Nanobody design against an Actinomycetes PqqD family chaperone

The site on this lasso peptide biosynthesis PqqD family chaperone from Actinomycetes posed a mixed chemical problem. A binder had to accommodate the backbone hydrogen-bonding groups of a strand edge and, right beside them, helices bearing both leucines and charged side chains. All structures and outcomes here were computed rather than measured, so every effect on binding should be read as a prediction.

Target sequence: MPAQLRPDVTLTPTDDGAVLLDERSGRYYQLNRTALLVLRSLLDGRTAEETAADLSARHPVTADRARADVDRLHETLRTAGLVTGGPGAGGPAGTGAGTAG

Starting nanobody: QVQLVETGGGLVQPGGSLRLSCTASGFTLSKYDTYWVRQAPGKGLEWLSGISGNSGDTSYARSVKGRFTISRDNAKNTLYLQMNSLQPDDTAVYFCVKELLKDTKYPGLLYWGQGTQVTVSS

The two are predicted to dock like this:
Amino acid sequence: MPAQLRPDVTLTPTDDGAVLLDERSGRYYQLNRTALLVLRSLLDGRTAEETAADLSARHPVTADRARADVDRLHETLRTAGLVTGGPGAGGPAGTGAGTAG
Amino acid sequence: QVQLVETGGGLVQPGGSLRLSCTASGFTLSKYDTYWVRQAPGKGLEWLSGISGNSGDTSYARSVKGRFTISRDNAKNTLYLQMNSLQPDDTAVYFCVKELLKDTKYPGLLYWGQGTQVTVSS
């Protein structure tokens, strides 16, 4: 259920956020500080709602906007092949009764 | 699949020019902010230039303003960096960079190409 980095992806903190390196392709992705906050929360197994609350506590943003930003970042990371699992990725409570390992 | 492929690097004499290309696939280049960044040997990353997806506005680091020009060709889905008056301290790996997140307020995620080497040496 918690989000996980794919095994060939490393996360390296920087002064302004972090870098993700996909070692299979040699591709680099750079997160700003806000994106790193969201990613770390999801990797720690927090829900999208809990993560959105953290985001809205740091910025003047509504809960709905914060949730949308969290969902967009999570979806983008999954589509890029950097992260597996996390909120809405086919956990027991979702519609993911077909999820294979 | 988002891809950025940089080409056009090479060896050039001081005072020379090169044009770097960054061909994008998997997205429409003109809908996203994109940038050129370099890393000289033994040094950190240096942002050089950007072009806004929304407005097409360009910006430049002071170190390259007047010498480098960012542009894009939407029909070819390609970003360019024209580099003039090159000097030895422009020697670096040059990266094309794309913002992957559109319409978020605060989080940002940048995708980096693999880079192309530029060497300025006599």

Residues were numbered sequentially along each chain, not by an antibody scheme. In the starting model, the binder used CDR3 residues L100 to Y111 and the adjoining framework residue W112. The earlier part of this stretch lay mainly against the target's helices, and the later part paired backbone to backbone with target N32, Q30 and Y28. Each mutation was made on the current lead, initially this starting nanobody.

Round 1. P107K replaced a binder proline that rested against target T34, A35 and D69. The modelled interface was plausibly less stable afterward, and the mutation was dropped. The variant could not be placed reliably on the target. A likely reason was the cost of bringing a charged group into a partly nonpolar space, even with an aspartate nearby.

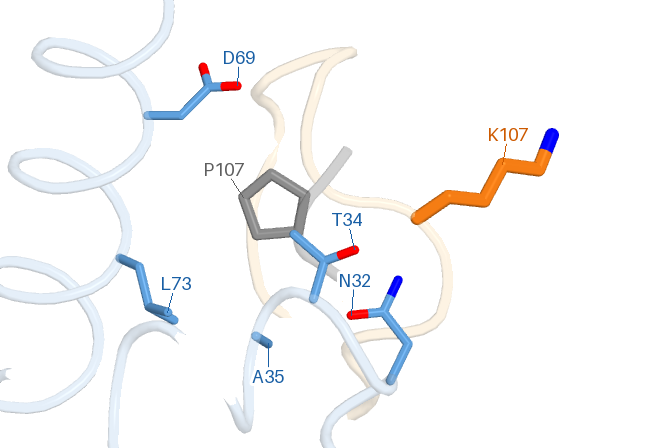
P107K laid onto the earlier design's pose, with the old side chain gray, the new one orange, and target residues including T34, A35 and D69 blue. Only one of the repeated predictions is pictured each time, with dashes for its possible hydrogen bonds; only those that persist from model to model count as bonds in the text.

Round 2. Y111I changed a binder tyrosine that hydrogen-bonded to target R27 and lay against both R27 and Y29. Computationally, the variant bound less favorably than the current lead and was set aside. No dependable binding geometry emerged. Isoleucine lacks both the flat ring and the hydroxyl of tyrosine, and either loss could have mattered.

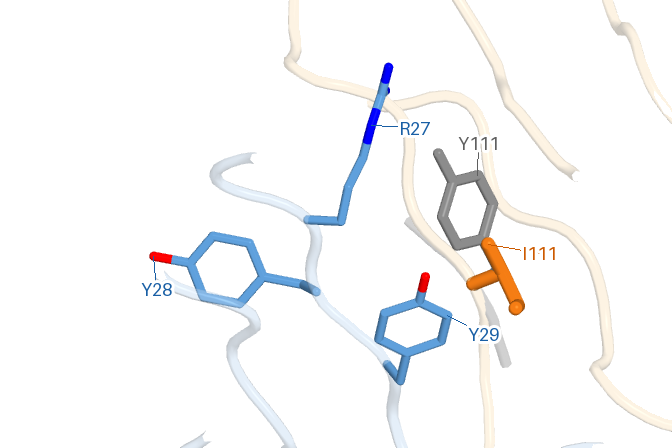
Y111I superimposed on the earlier design's pose, beside target R27, Y28 and Y29.

Round 3. P107L put leucine in place of the binder proline that touched target T34, A35 and D69. Predicted affinity increased greatly, and this variant became the current lead. Leucine kept those contacts and also reached target V38 and L73, probably filling a hydrophobic space between the helices. Binder Y106 gained contact with target L55 and hydrogen bonds to T34 and D69. These gains apparently outweighed binder T104 parting from target R72, and binder K105 from target R65 and D69.

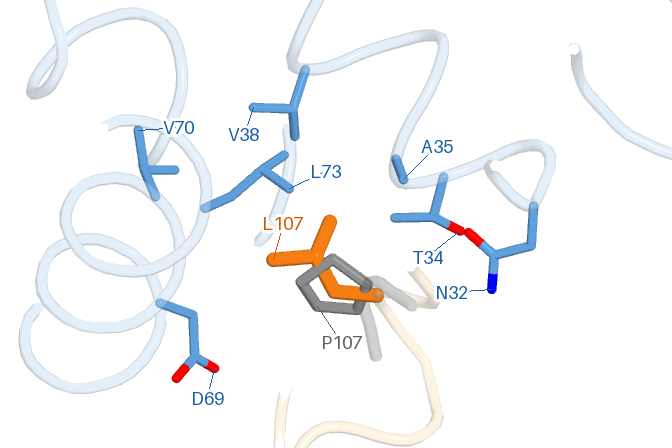
P107L among target T34, A35, V38, D69 and L73.

Round 4. Y106Q altered a binder tyrosine that contacted target T34, L55, H59 and V61, hydrogen-bonded to D69, and made backbone hydrogen bonds with N32 and T34. The mutation was predicted to be affinity-reducing and was not kept. Glutamine retained the N32 bond and formed one with target H59, but lost the other contacts. Binder L107 also lost target V38, and binder L109 lost target T76. The new polar interaction seemingly could not repay the lost packing.

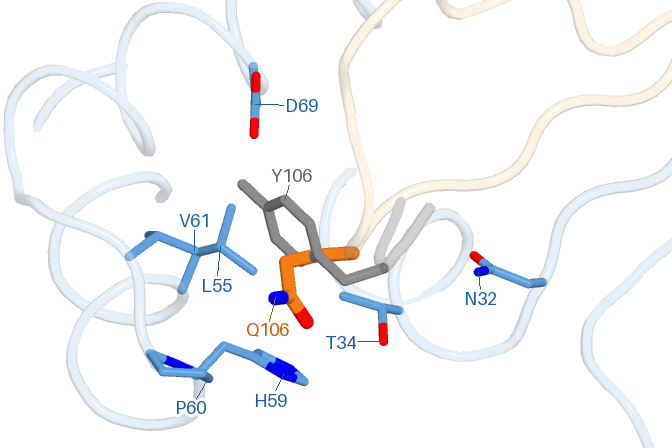
Y106Q with target N32, T34, L55, H59, V61 and D69.

Round 5. L101V shortened a binder leucine lying against R72, L73 and T76 on a target helix. The variant was expected to bind far more loosely, so leucine stayed. Valine still touched R72 and L73 but no longer reached T76. The extra length of leucine probably let it cover this helical face more completely.

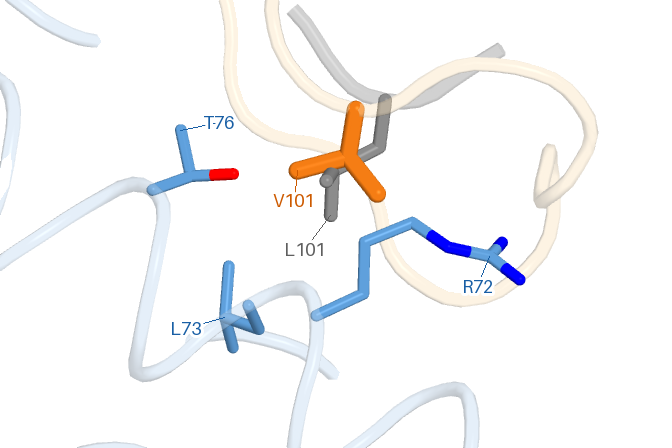
L101V beside target R72, L73 and T76.

Round 6. L110Y exchanged a binder leucine that leaned on target Q30 and shared a backbone hydrogen bond with it. The modelled interface was plausibly more stable, and L110Y joined P107L in the current lead. The backbone bond persisted, but the packing against Q30 disappeared and nothing new replaced it. The contacts therefore did not explain the gain.

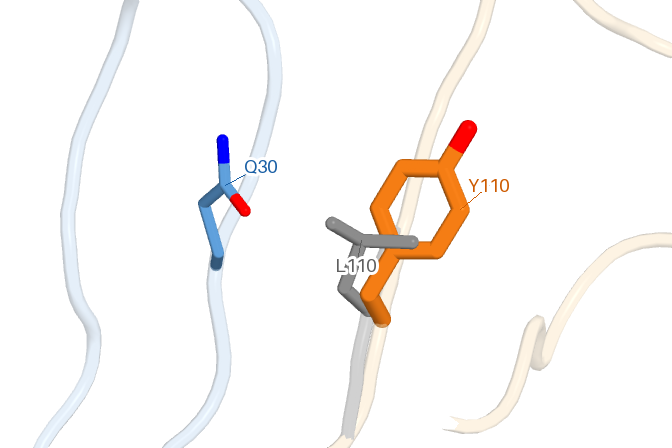
L110Y next to target Q30.

Round 7. L109Y introduced an aromatic ring where a binder leucine sat among target L31, L73, T76 and L77. Computationally, the variant bound comparably to the current lead, which was retained. Tyrosine kept these neighbors and added target Y29, while binder L100 lost contact with target T76. The pocket appeared to accept the ring, with gain and loss perhaps cancelling.

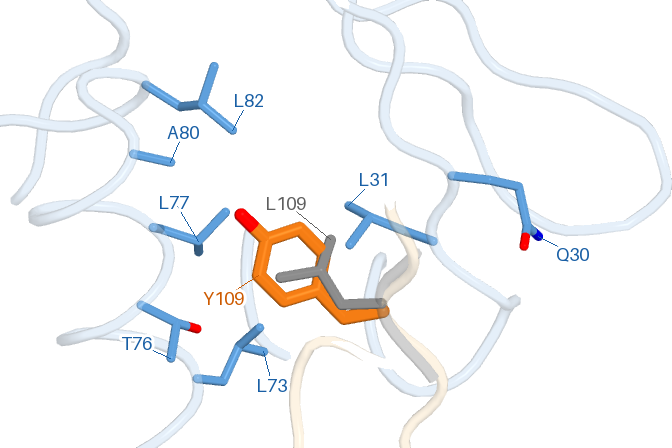
L109Y among target L31, L73, T76 and L77.

Round 8. T104S removed a methyl group from a binder threonine that touched target D69. Predicted affinity was about maintained, and the current lead stayed unchanged. Serine only grazed target R65, D69 and R72, and binder L107 lost contact with target L73. The result suggested that the methyl group contributed little.

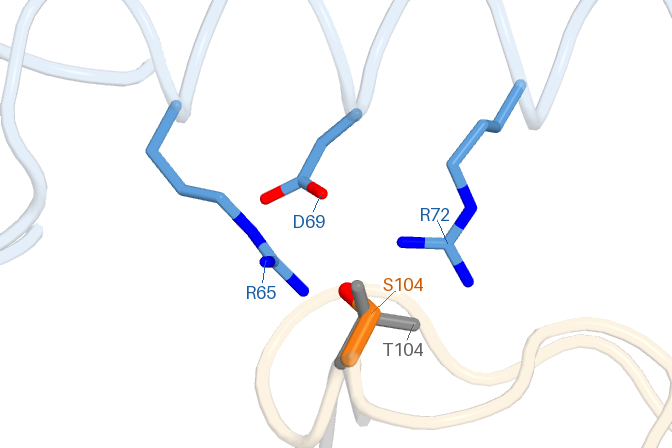
T104S near target R65, D69 and R72.

Round 9. Y106V placed a small branched side chain where the binder tyrosine spanned target T34, L55, H59, V61 and D69. The mutation was computed to be roughly affinity-neutral and was not adopted. Valine kept the backbone bond to target N32 and contact with T34 and H59. Binder T104 gained a hydrogen bond to target D69, and binder L107 traded target V38 for L55. Unlike glutamine, valine preserved nonpolar contact with T34, which together with these adjustments may have made up for the ring.

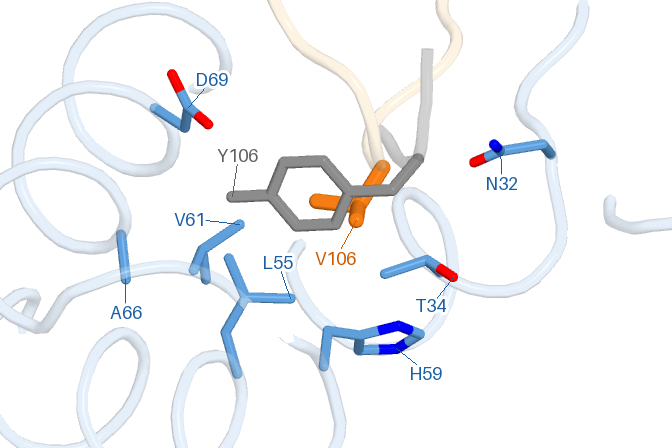
Y106V with target N32, T34, L55, H59 and D69.

Round 10. Y111W enlarged the binder aromatic residue that lay against target R27 and Y29 and hydrogen-bonded to R27. In the model, the interface was plausibly less stable, and tyrosine was kept. Tryptophan touched both target residues but made no hydrogen bond. Taken with Y111I, this suggested that hydrophobic bulk was not enough and that the tyrosine hydroxyl mattered.

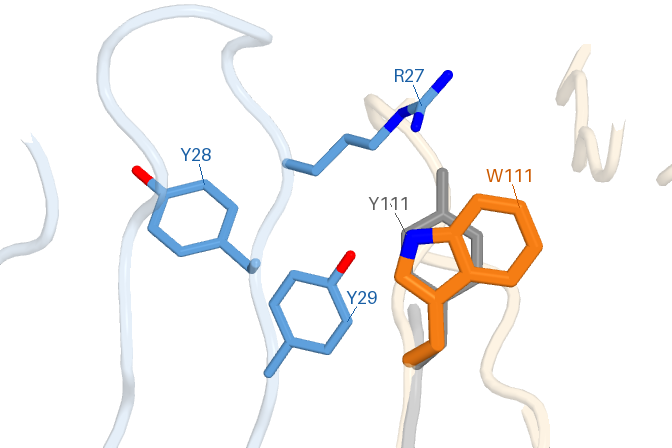
Y111W beside target R27, Y28 and Y29.

Round 11. T104K put a positive charge in place of the binder threonine next to target D69. The variant's computed binding compared unfavorably with that of the current lead, and it was discarded. Lysine formed a salt bridge with D69 but also approached the positively charged target R65. Backbone hydrogen bonds from binder K102 to target R72 and from binder D103 to target R65 were lost. Repulsion and a disturbed loop probably cost more than the salt bridge returned.

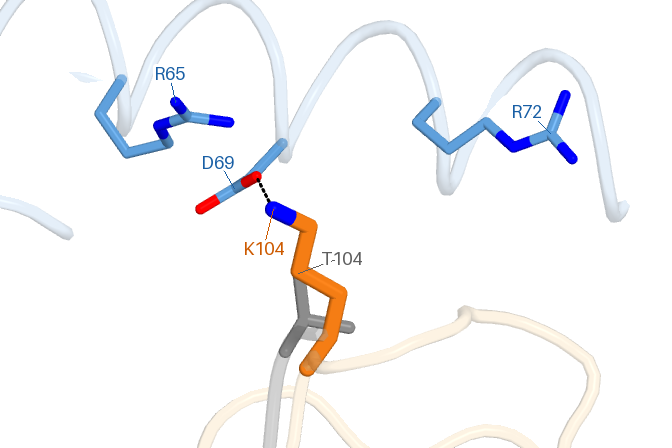
T104K with target R65, D69 and R72.

Round 12. D103E lengthened a binder aspartate that engaged target R65 through a backbone hydrogen bond. Predicted affinity was essentially maintained, and aspartate remained in the current lead. Glutamate made the same bond. With the charge conserved and the contact running through the backbone, side-chain length presumably mattered little.

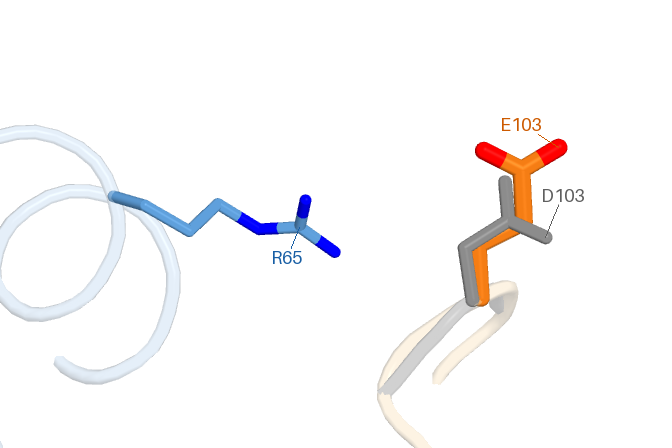
D103E next to target R65.

Round 13. L109N substituted an amide for the binder leucine surrounded by target L31, L73, T76 and L77. The prediction marked it as strongly affinity-reducing, and it was rejected. Modelling gave no trustworthy arrangement of the complex. Asparagine is close to leucine in size, so polarity was the likelier cause: its amide would shed water and find few hydrogen-bond partners among the target's leucines.

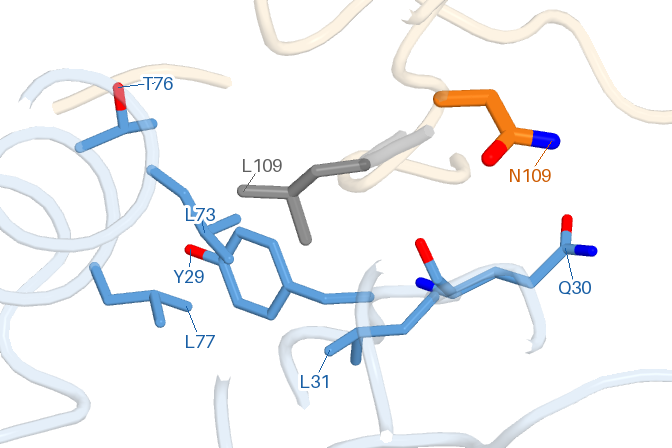
L109N laid onto the earlier design's pose, among target L31, L73, T76 and L77.

Round 14. L109K replaced the same binder leucine, in contact with target L31, L73, T76 and L77, with a long, charged side chain. The variant was predicted to bind much more loosely and was not carried forward. Its position on the target was uncertain. The methylene chain of lysine probably could not offset the cost of burying an unpaired charge.

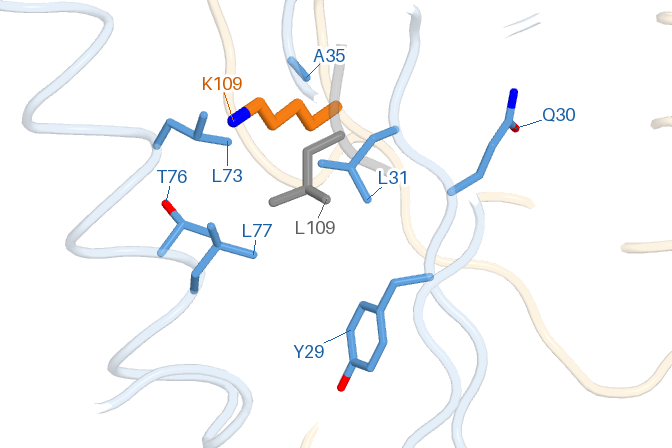
L109K superimposed on the earlier design's pose, with target L31, A35, L73, T76 and L77.

Round 15. L107K changed the binder leucine that contacted target T34, A35, V38, D69 and L73. The modelled interface was plausibly far less stable, and leucine was retained. As with P107K, no reliable complex was obtained. The drop was probably steeper this time because lysine now displaced a well-fitting leucine as well as introducing a charge.

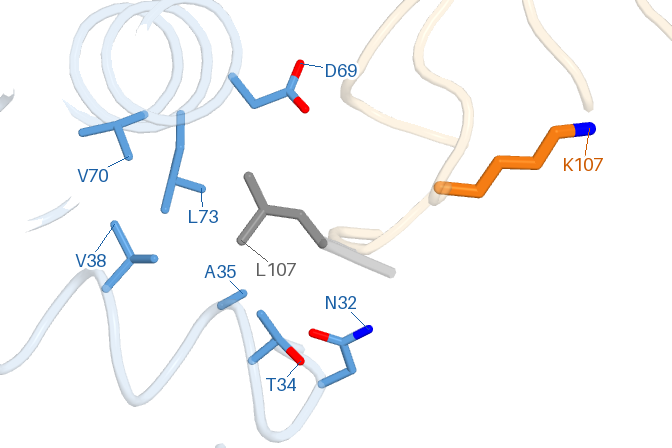
L107K laid onto the earlier design's pose, among target T34, A35, V38, D69 and L73.

Round 16. L101H set an imidazole ring where the binder leucine met target R72, L73 and T76. Computationally, the variant bound less favorably than the current lead and was dropped. Histidine kept those contacts and added a hydrogen bond to T76. However, binder L100 lost contact with T76, and backbone bonds from binder V2 to target R27 and from binder K102 to target R72 disappeared. The rigid, more polar ring seemed to reach far enough but to unsettle the surrounding fit.

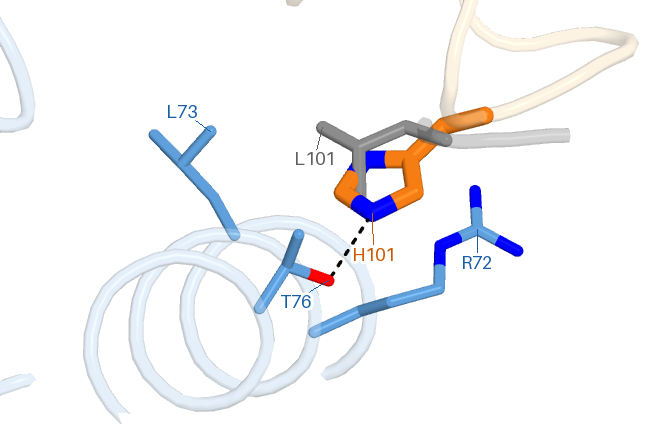
L101H beside target R72, L73 and T76.

Round 17. L109W placed the largest aromatic side chain where the binder leucine touched target L31, L73, T76 and L77. Predicted affinity decreased, and the current lead stood. Tryptophan reached additionally to target L20, Y29, Q30 and L82 and hydrogen-bonded to T76, while binder L100 lost its contact with T76. The broader contacts did not account for the result, although the indole may have crowded a pocket that could still accommodate tyrosine.

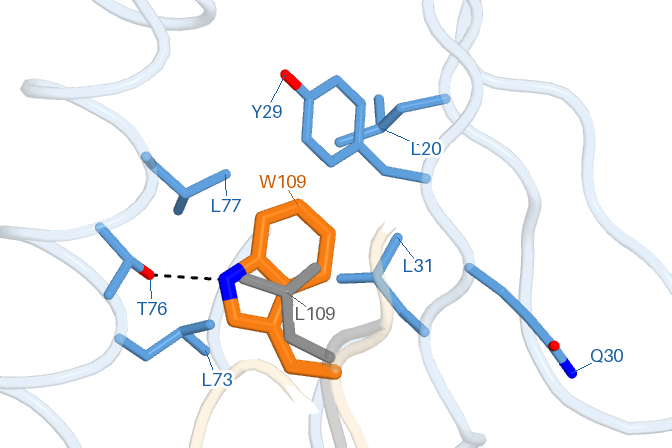
L109W among target L20, Y29, L31, L73, T76 and L77.

Round 18. Y106P substituted proline for the binder tyrosine that lay across target T34, L55, H59, V61 and D69. The mutation was predicted to be about affinity-neutral and was not taken up. Proline kept the backbone bond to target N32 and touched T34 and H59, while binder L107 gained target L55. This resembled the valine result and suggested that a compact nonpolar residue was sufficient here.

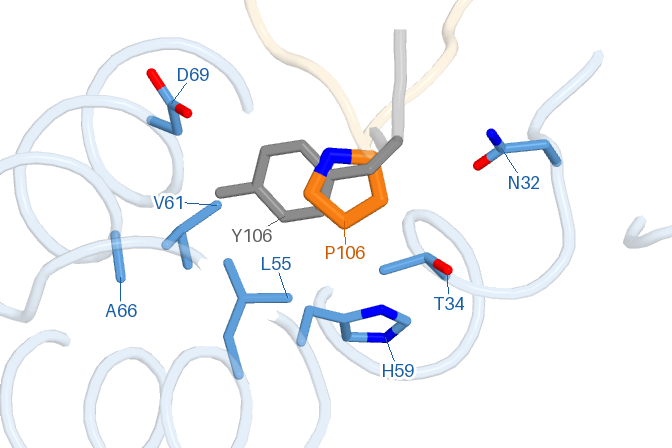
Y106P with target N32, T34, L55, H59 and V61.

The best design overall was the lead established in round 6, carrying P107L and L110Y. It was predicted to bind far better than the starting nanobody, although confidence in its modelled interface was only moderate.

Final nanobody: QVQLVETGGGLVQPGGSLRLSCTASGFTLSKYDTYWVRQAPGKGLEWLSGISGNSGDTSYARSVKGRFTISRDNAKNTLYLQMNSLQPDDTAVYFCVKELLKDTKYLGLYYWGQGTQVTVSS

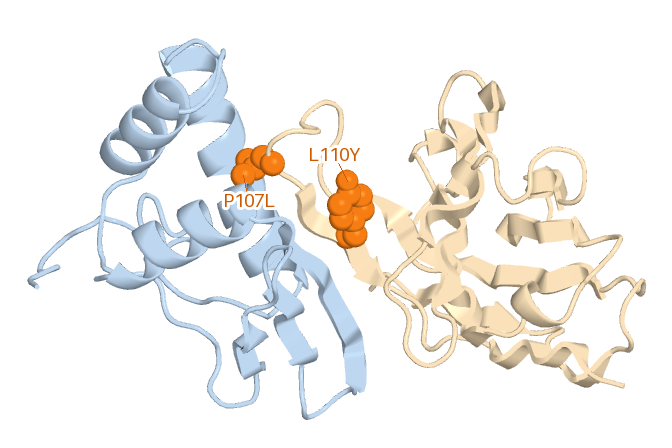
The whole final complex, with the target pale blue, the binder pale orange, and the side chains changed by P107L and L110Y shown as orange spheres.

For this target, the predictions favored a hydrophobic core of leucines at binder positions 101, 107 and 109, gathered around target L73. Position 107 gained most from a leucine reaching target V38 and L73. Position 109 accepted leucine or tyrosine against target L31 and L77, and position 101 did best with a nonpolar side chain long enough to meet target T76.

Along the strand, binder G108, Y110 and W112 paired with the backbone of target N32, Q30 and Y28, although G108 and W112 were never varied. Tyrosine was favored at binder 111, probably for its hydrogen bond to target R27, and at binder 110 for reasons that remained unclear. Other binder positions were more permissive: 106 accepted tyrosine, valine or proline, 104 threonine or serine, and 103 either acidic residue.

The predictions argued most strongly against lysine at binder 107 or 109, asparagine at 109, and shortening 101 to valine. They also disfavored tryptophan at 109, histidine at 101, glutamine at 106, isoleucine or tryptophan at 111, and lysine at 104 beside target R65. Overall, they favored well-fitted nonpolar packing and intact backbone bonds over an extra hydrogen bond or salt bridge gained at their expense.